Nanobody edits against a mannose-6-phosphate isomerase domain protein

Target sequence: MLSLSFISLAYHGELILETRVKRPWGYYRVIHTIGKTIKVKELVIEPGKSLSNQRHFKRSEMWYVVKGKCMVNDDILSPLTESYNIPAKTWHRGYNPFNESCHIIEVQHGIECIEEDIEVNNN

Starting nanobody sequence: QVQLVESGGGLVRTGGSLRLSCAASGSNFKILVNKWYRQAPGLQREWIATIVSRGASEYASSVEGRFTGSRENEETVYLYLNNLEPEDTAVYYCEVARRGDFRSYWGQGTQVTVSS

The target is a mannose-6-phosphate isomerase type II C-terminal domain-containing protein from a Gammaproteobacteria bacterium. The starting nanobody covers a patch made of target strand residues Met71, Ile76 and Tyr95 and loop residues Lys69, Asp74, Arg93, Pro97, Phe98 and Asn99. All structures and outcomes here are unverified computational predictions, not measurements.

Numbering is sequential along each chain and follows no antibody scheme. Every edit is made in the binder, and each trial is built on and compared with the running best, initially the starting design.

Trial 1 changes glutamate 58 to lysine in CDR2. The glutamate forms a salt bridge with target Lys69, lies against target Phe98 and hydrogen bonds to the backbone of target Asn99. The edit hurts predicted binding badly, and the variant has no reliable placement on the target. Reversing the charge probably turns attraction to Lys69 into repulsion.

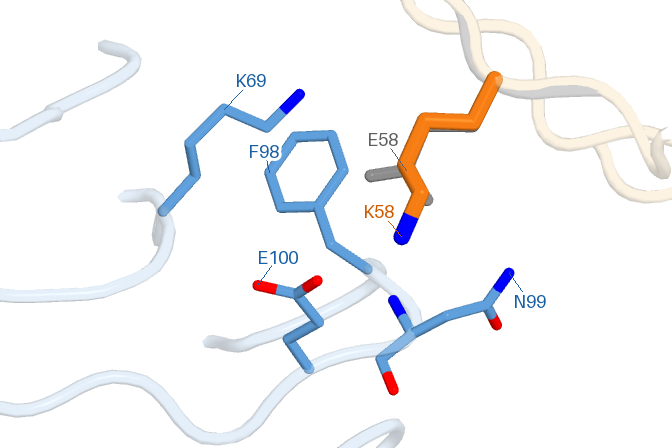
Glutamate 58 to lysine, overlaid on the earlier pose near target Lys69, Phe98, Asn99 and Glu100, with the old side chain gray, the new one orange and target residues blue. Throughout, dashed lines are the polar contacts of just the one model drawn; some don't hold up in repeat predictions, and the text doesn't count them.

Trial 2 changes serine 53 to threonine, at a CDR2 position that only grazes target Ile76. What this does is reduce predicted binding. The binding geometry becomes uncertain, which the serine's faint contact does not explain.

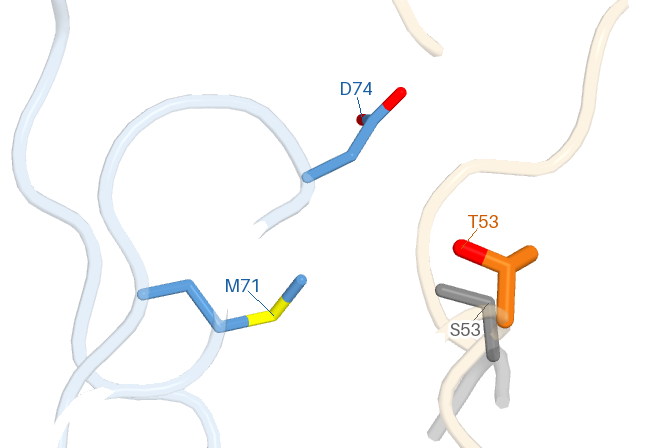
Serine 53 to threonine, with target Met71 and Asp74.

Trial 3 combines valine 33 to methionine, threonine 50 to valine and glutamate 58 to threonine. Val33 in CDR1 rests on target Tyr95 and Pro97, Thr50 in CDR2 brushes target Pro97, and Glu58 pairs with target Lys69. Modelled binding worsens sharply, and no dependable complex emerges. Losing the salt bridge may contribute, but the three effects cannot be separated.

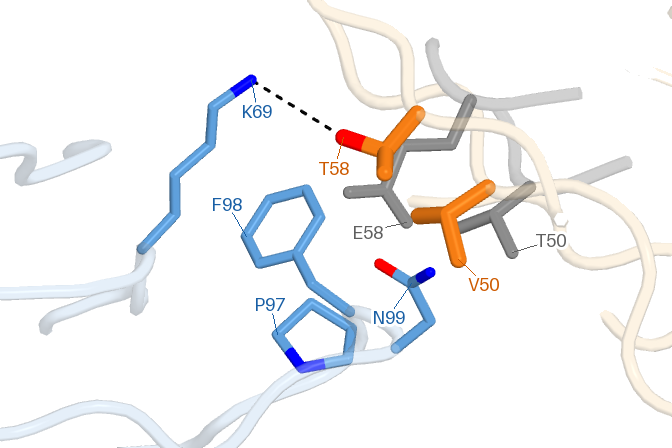
Glutamate 58 to threonine and threonine 50 to valine, with target Lys69, Pro97, Phe98 and Asn99.

Trial 4 makes three CDR3 edits: arginine 99 to histidine, glycine 100 to arginine and phenylalanine 102 to aspartate. Arg99 forms a salt bridge with target Asp74, Gly100 skims target Arg93, Asn122 and Asn123, and Phe102 lies against target Arg93 and Tyr95. The variant loses much of its predicted affinity and cannot be placed with confidence. Giving up both a charge pair and an aromatic contact is a plausible cause, though no edit is isolated.

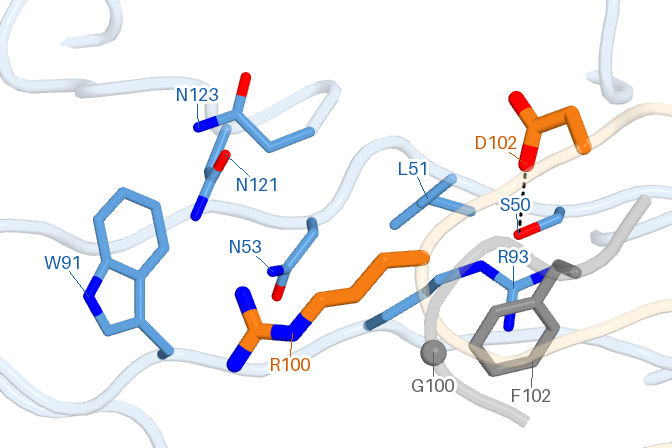
Glycine 100 to arginine and phenylalanine 102 to aspartate, with target residues including Ser50, Trp91, Arg93 and Asn123.

Trial 5 changes glycine 100 to tyrosine, where the glycine makes only glancing contact with target Arg93, Asn122 and Asn123. The edit neither clearly helps nor hurts predicted binding. The tyrosine merely brushes target Arg93 and Asn123, while binder Thr50 gains contact with target Phe98. The ring seems to find little to rest on, and the edit is not kept.

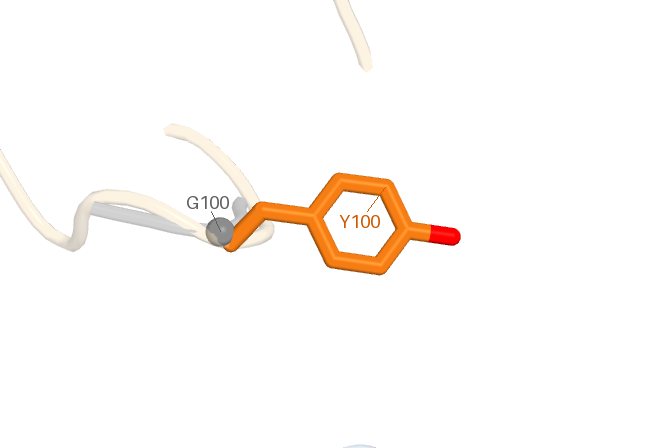
Glycine 100 to tyrosine, with no target residue near enough to be drawn.

Trial 6 changes threonine 50 to aspartate, where the threonine lightly touches target Pro97. The effect is a large reduction in expected binding, with no trustworthy pose. A carboxylate is probably costly to bury beside the nonpolar target residues Pro97 and Phe98.

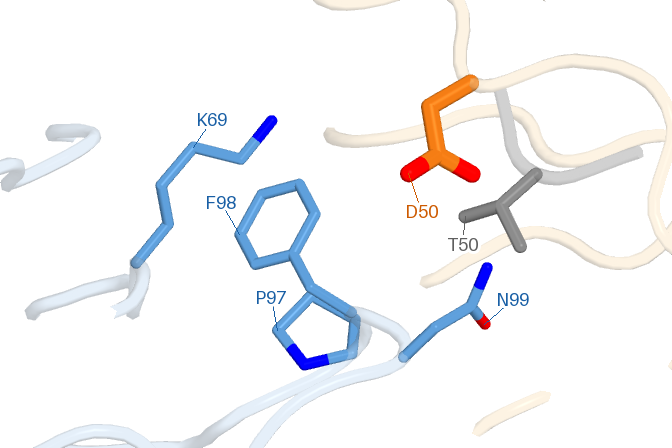
Threonine 50 to aspartate, with target Lys69, Pro97, Phe98 and Asn99.

Trial 7 changes aspartate 101 to glutamate in CDR3. The aspartate has marginal contact with target Arg93 and Asn122. Predicted binding worsens, and the nanobody's position becomes doubtful. The charge is unchanged, and such light contacts offer no clear explanation.

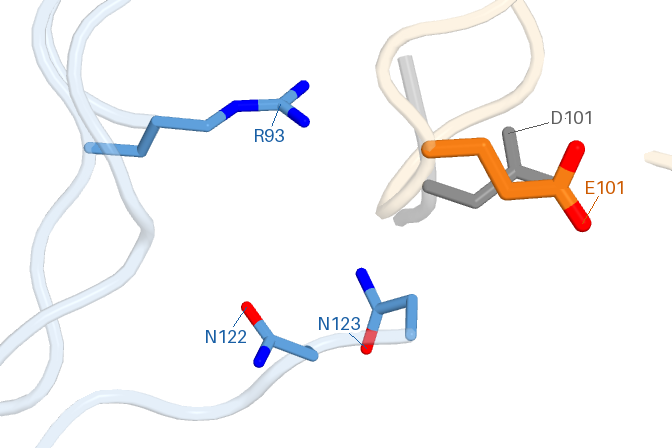
Aspartate 101 to glutamate, with target Arg93, Asn122 and Asn123.

Trial 8 combines serine 53 to threonine, glutamate 58 to tyrosine and phenylalanine 102 to tyrosine. Ser53 grazes target Ile76, Glu58 engages target Lys69, Phe98 and Asn99, and Phe102 rests on target Arg93 and Tyr95. The variant gains predicted affinity and becomes the running best, carrying all three edits forward.

Binder Tyr58 lies against target Lys69 and Phe98, without the former salt bridge or hydrogen bond. Binder Tyr102 keeps the phenylalanine's partners and adds target Ser50, while binder Thr53 has no consistent contact. Elsewhere, binder Thr50 meets target Phe98 and binder Ala97 meets target Tyr95. Since Thr53 alone was unfavorable, the tyrosines are the likelier source of the gain, but neither can be credited individually.

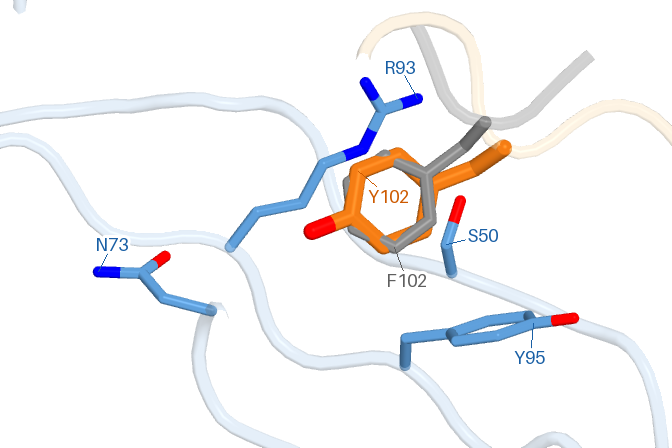
Phenylalanine 102 to tyrosine, with target Ser50, Asn73, Arg93 and Tyr95.

Trial 9 changes arginine 54 to lysine in CDR2, where the arginine just reaches target Asp74. Computed binding is about the same. The lysine sits more closely against Asp74, and either positive side chain presumably suits this acidic neighbor. The running best keeps its arginine.

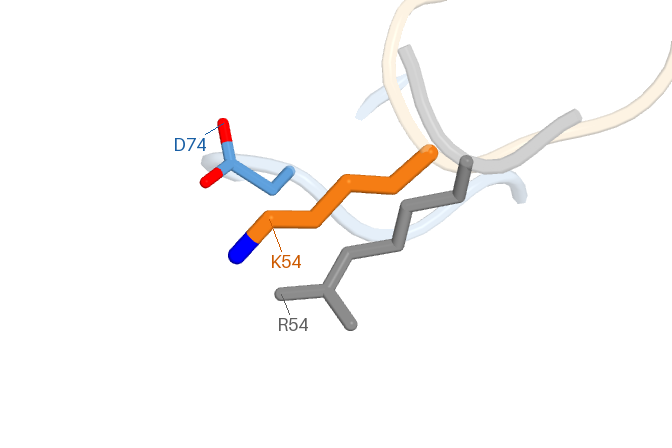
Arginine 54 to lysine, with target Asp74.

Trial 10 changes lysine 35 to glutamate in CDR1. The lysine hydrogen bonds to the backbone of target Pro97. What the edit does is cut predicted binding severely, leaving no credible pose. A proline backbone offers only a carbonyl oxygen for hydrogen bonding, so the likely problem is that glutamate cannot donate to it as lysine does.

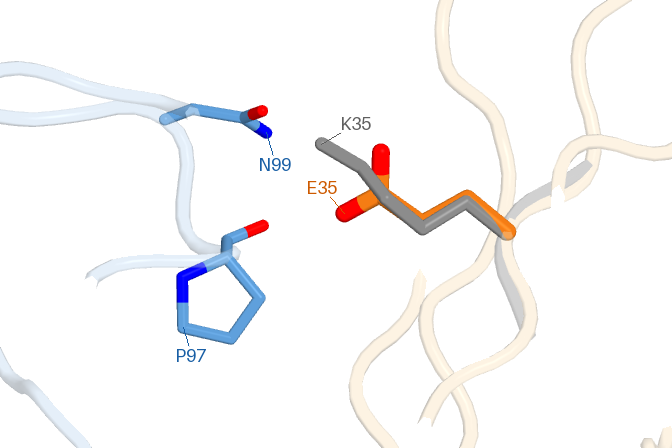
Lysine 35 to glutamate, overlaid on the earlier pose, with target Pro97 and Asn99.

Trial 11 combines leucine 32 to phenylalanine, arginine 99 to valine and tyrosine 102 to aspartate. Leu32 in CDR1 touches target Met71 and Tyr95, Arg99 pairs with target Asp74, and Tyr102 rests on target Ser50, Arg93 and Tyr95. Modelled binding worsens greatly, and the complex is no longer well defined. As in trial 4, the salt bridge and the ring disappear together, so the effect of Phe32 remains unknown.

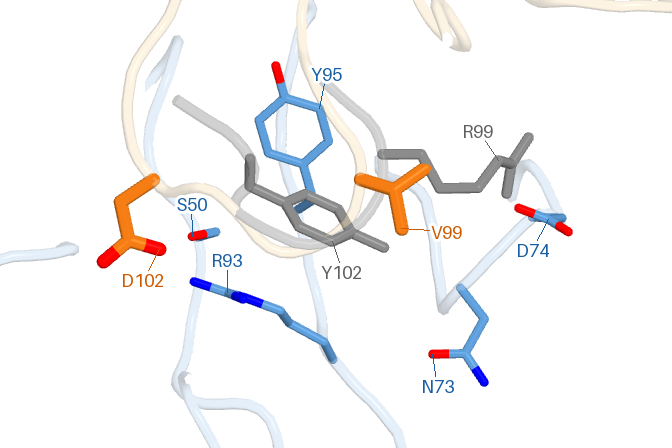
Tyrosine 102 to aspartate and arginine 99 to valine, overlaid on the earlier pose, with target Ser50, Asn73, Asp74, Arg93 and Tyr95.

Trial 12 changes tyrosine 58 to isoleucine, where the tyrosine spans target Lys69 and Phe98. The variant loses predicted affinity. Isoleucine keeps Phe98 but misses Lys69. Binder Val52 also loses target Met71, although binder Lys35 settles against target Pro97. The shorter, branched side chain probably cannot cover both of the tyrosine's partners.

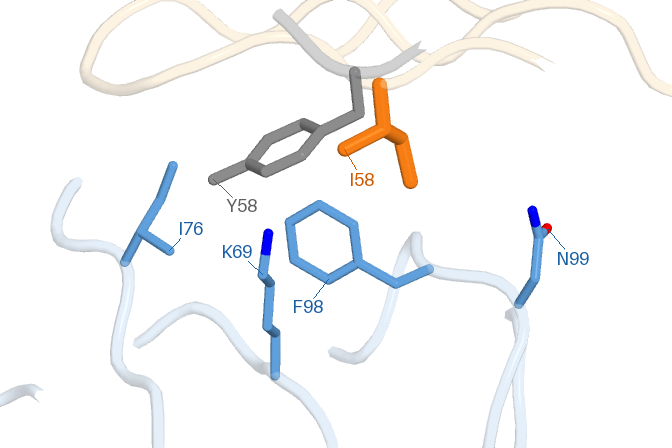
Tyrosine 58 to isoleucine, with target Lys69, Ile76, Phe98 and Asn99.

Trial 13 changes alanine 97 to valine in CDR3, where the alanine touches target Tyr95. The edit helps predicted binding and enters the running best. Valine keeps that contact, and binder Lys35 now rests against target Pro97. The extra methyl groups likely fill the space beside the Tyr95 ring more fully.

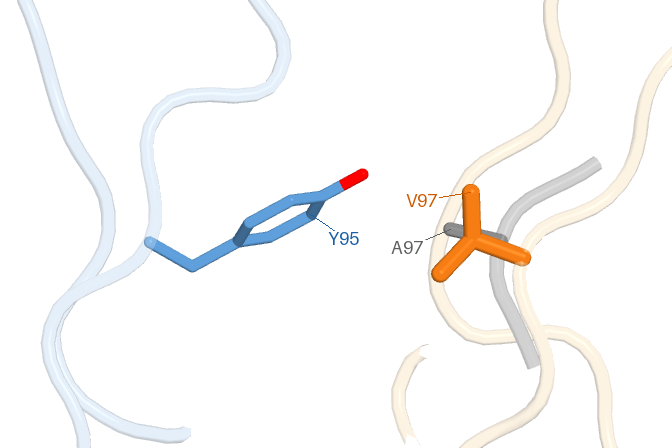
Alanine 97 to valine, with target Tyr95.

Trial 14 changes valine 52 to alanine in CDR2. The valine sits against target Met71, Ile76 and Phe98. The effect is to boost expected binding, and this variant becomes the running best. Alanine only grazes target Ile76, and binder Lys35 no longer leans on target Pro97, but binder Leu32, Val33 and Thr53 all gain contact with target Met71. A smaller side chain seems to let its neighbors close around the methionine, outweighing its own lost contacts.

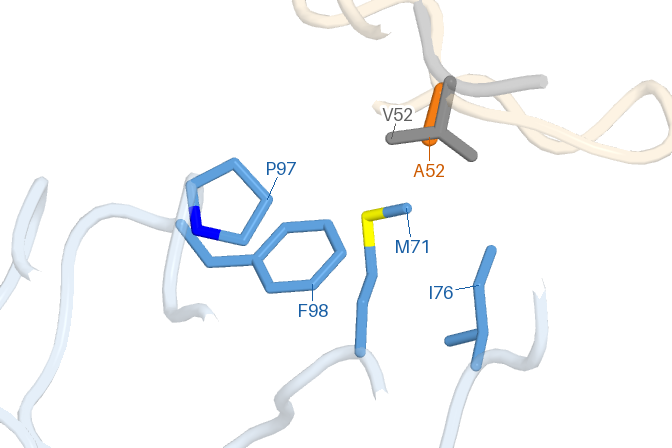
Valine 52 to alanine, with target Met71, Ile76, Pro97 and Phe98.

Trial 15 changes arginine 99 to glutamine, where the arginine forms the salt bridge with target Asp74. Predicted binding worsens. Glutamine makes only light contact with Asp74, and binder Thr53 and Arg54 stop resting against it. The charge pair may therefore also help hold that target loop against CDR2.

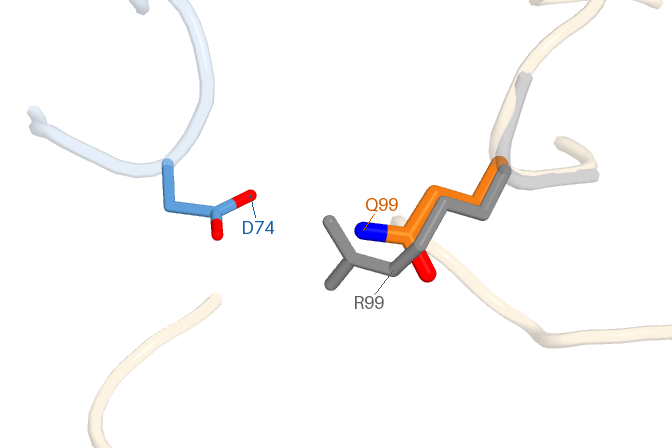
Arginine 99 to glutamine, with target Asp74.

Trial 16 changes tyrosine 58 to histidine, again at the position touching target Lys69 and Phe98. The variant suffers a large loss of predicted affinity. Histidine misses Lys69 and hardly reaches Phe98. Binder Thr53 loses target Met71 and Asp74, and binder Arg54 loses a hydrogen bond to the Asp74 backbone, though binder Lys35 again leans on target Pro97. The smaller, more polar ring appears to support CDR2 poorly.

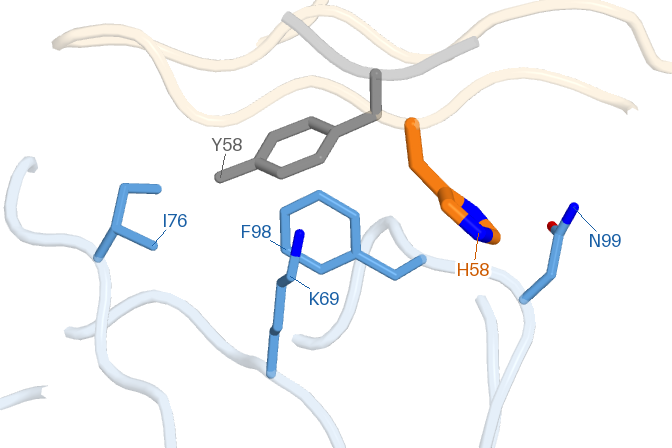
Tyrosine 58 to histidine, with target Lys69, Ile76, Phe98 and Asn99.

Trial 17 changes arginine 99 to asparagine, at the position paired with target Asp74. The edit hurts computed binding. Asparagine finds no lasting target contact, and binder Thr53 and Arg54 again cease to lie against Asp74. As with glutamine, a neutral amide apparently lacks the reach and charge needed here.

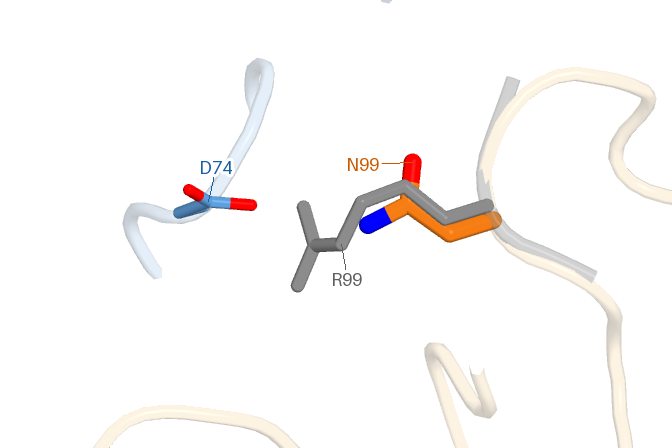
Arginine 99 to asparagine, with target Asp74.

Trial 18 combines alanine 56 to proline, tyrosine 58 to arginine and arginine 99 to asparagine. Ala56 in CDR2 brushes target Ile76, Tyr58 covers target Lys69 and Phe98, and Arg99 pairs with target Asp74. Together the edits greatly reduce predicted binding and leave the pose unresolved. Asn99 is already unfavorable alone. Arg58 may also repel target Lys69, and proline may constrain the loop, but neither is tested separately.

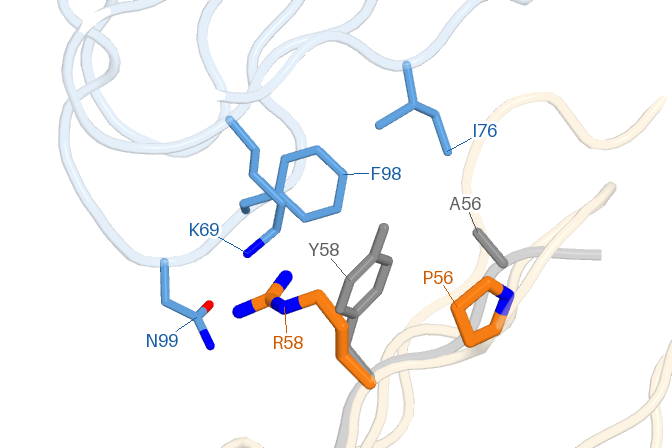
Tyrosine 58 to arginine and alanine 56 to proline, overlaid on the earlier pose, with target Lys69, Ile76, Phe98 and Asn99.

The best design overall comes from trial 14. It carries Ala52, Thr53, Tyr58, Val97 and Tyr102, has a confidently modelled interface, and is predicted to bind far better than the start.

Final nanobody sequence: QVQLVESGGGLVRTGGSLRLSCAASGSNFKILVNKWYRQAPGLQREWIATIATRGASYYASSVEGRFTGSRENEETVYLYLNNLEPEDTAVYYCEVVRRGDYRSYWGQGTQVTVSS

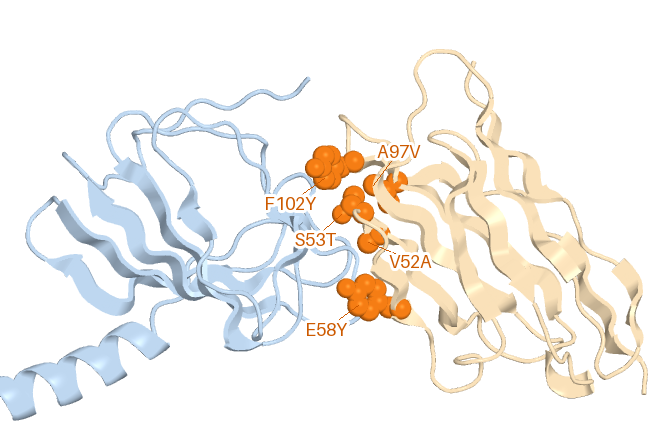
The whole final complex, with the target pale blue, the binder pale orange and side chains that differ from the start as orange spheres.

The predictions favor a binder that fits closely around target Met71 and Tyr95. Binder Leu32, Val33 and Thr53 surround the methionine when position 52 is as small as alanine, while Leu32, Val97 and Tyr102 cover the tyrosine. Binder Tyr102 also lies along target Arg93, and framework Trp47 meets target Asn99. At binder position 58, the favored side chain reaches both target Lys69 and Phe98, as tyrosine does, with uncharged Thr50 also against Phe98.

The favored polar contacts are a donor at binder position 35 for the target Pro97 backbone and positive charge facing target Asp74 and Asp75. Binder Arg99 pairs with Asp74, binder Thr53 and Arg54 hydrogen bond to its backbone, and Arg54 also pairs with Asp75. Lysine at 54 and tyrosine at 100 are tolerated in the designs where they are tried.

Among binder positions, the predictions disfavor acids at 35 and 50, neutral amides at 99, glutamate at 101, and lysine, histidine or isoleucine at 58. Aspartate at 102 is suspect, but is seen only alongside other edits. Threonine at 53 is unfavorable alone on the starting design, so it is supported only in combination.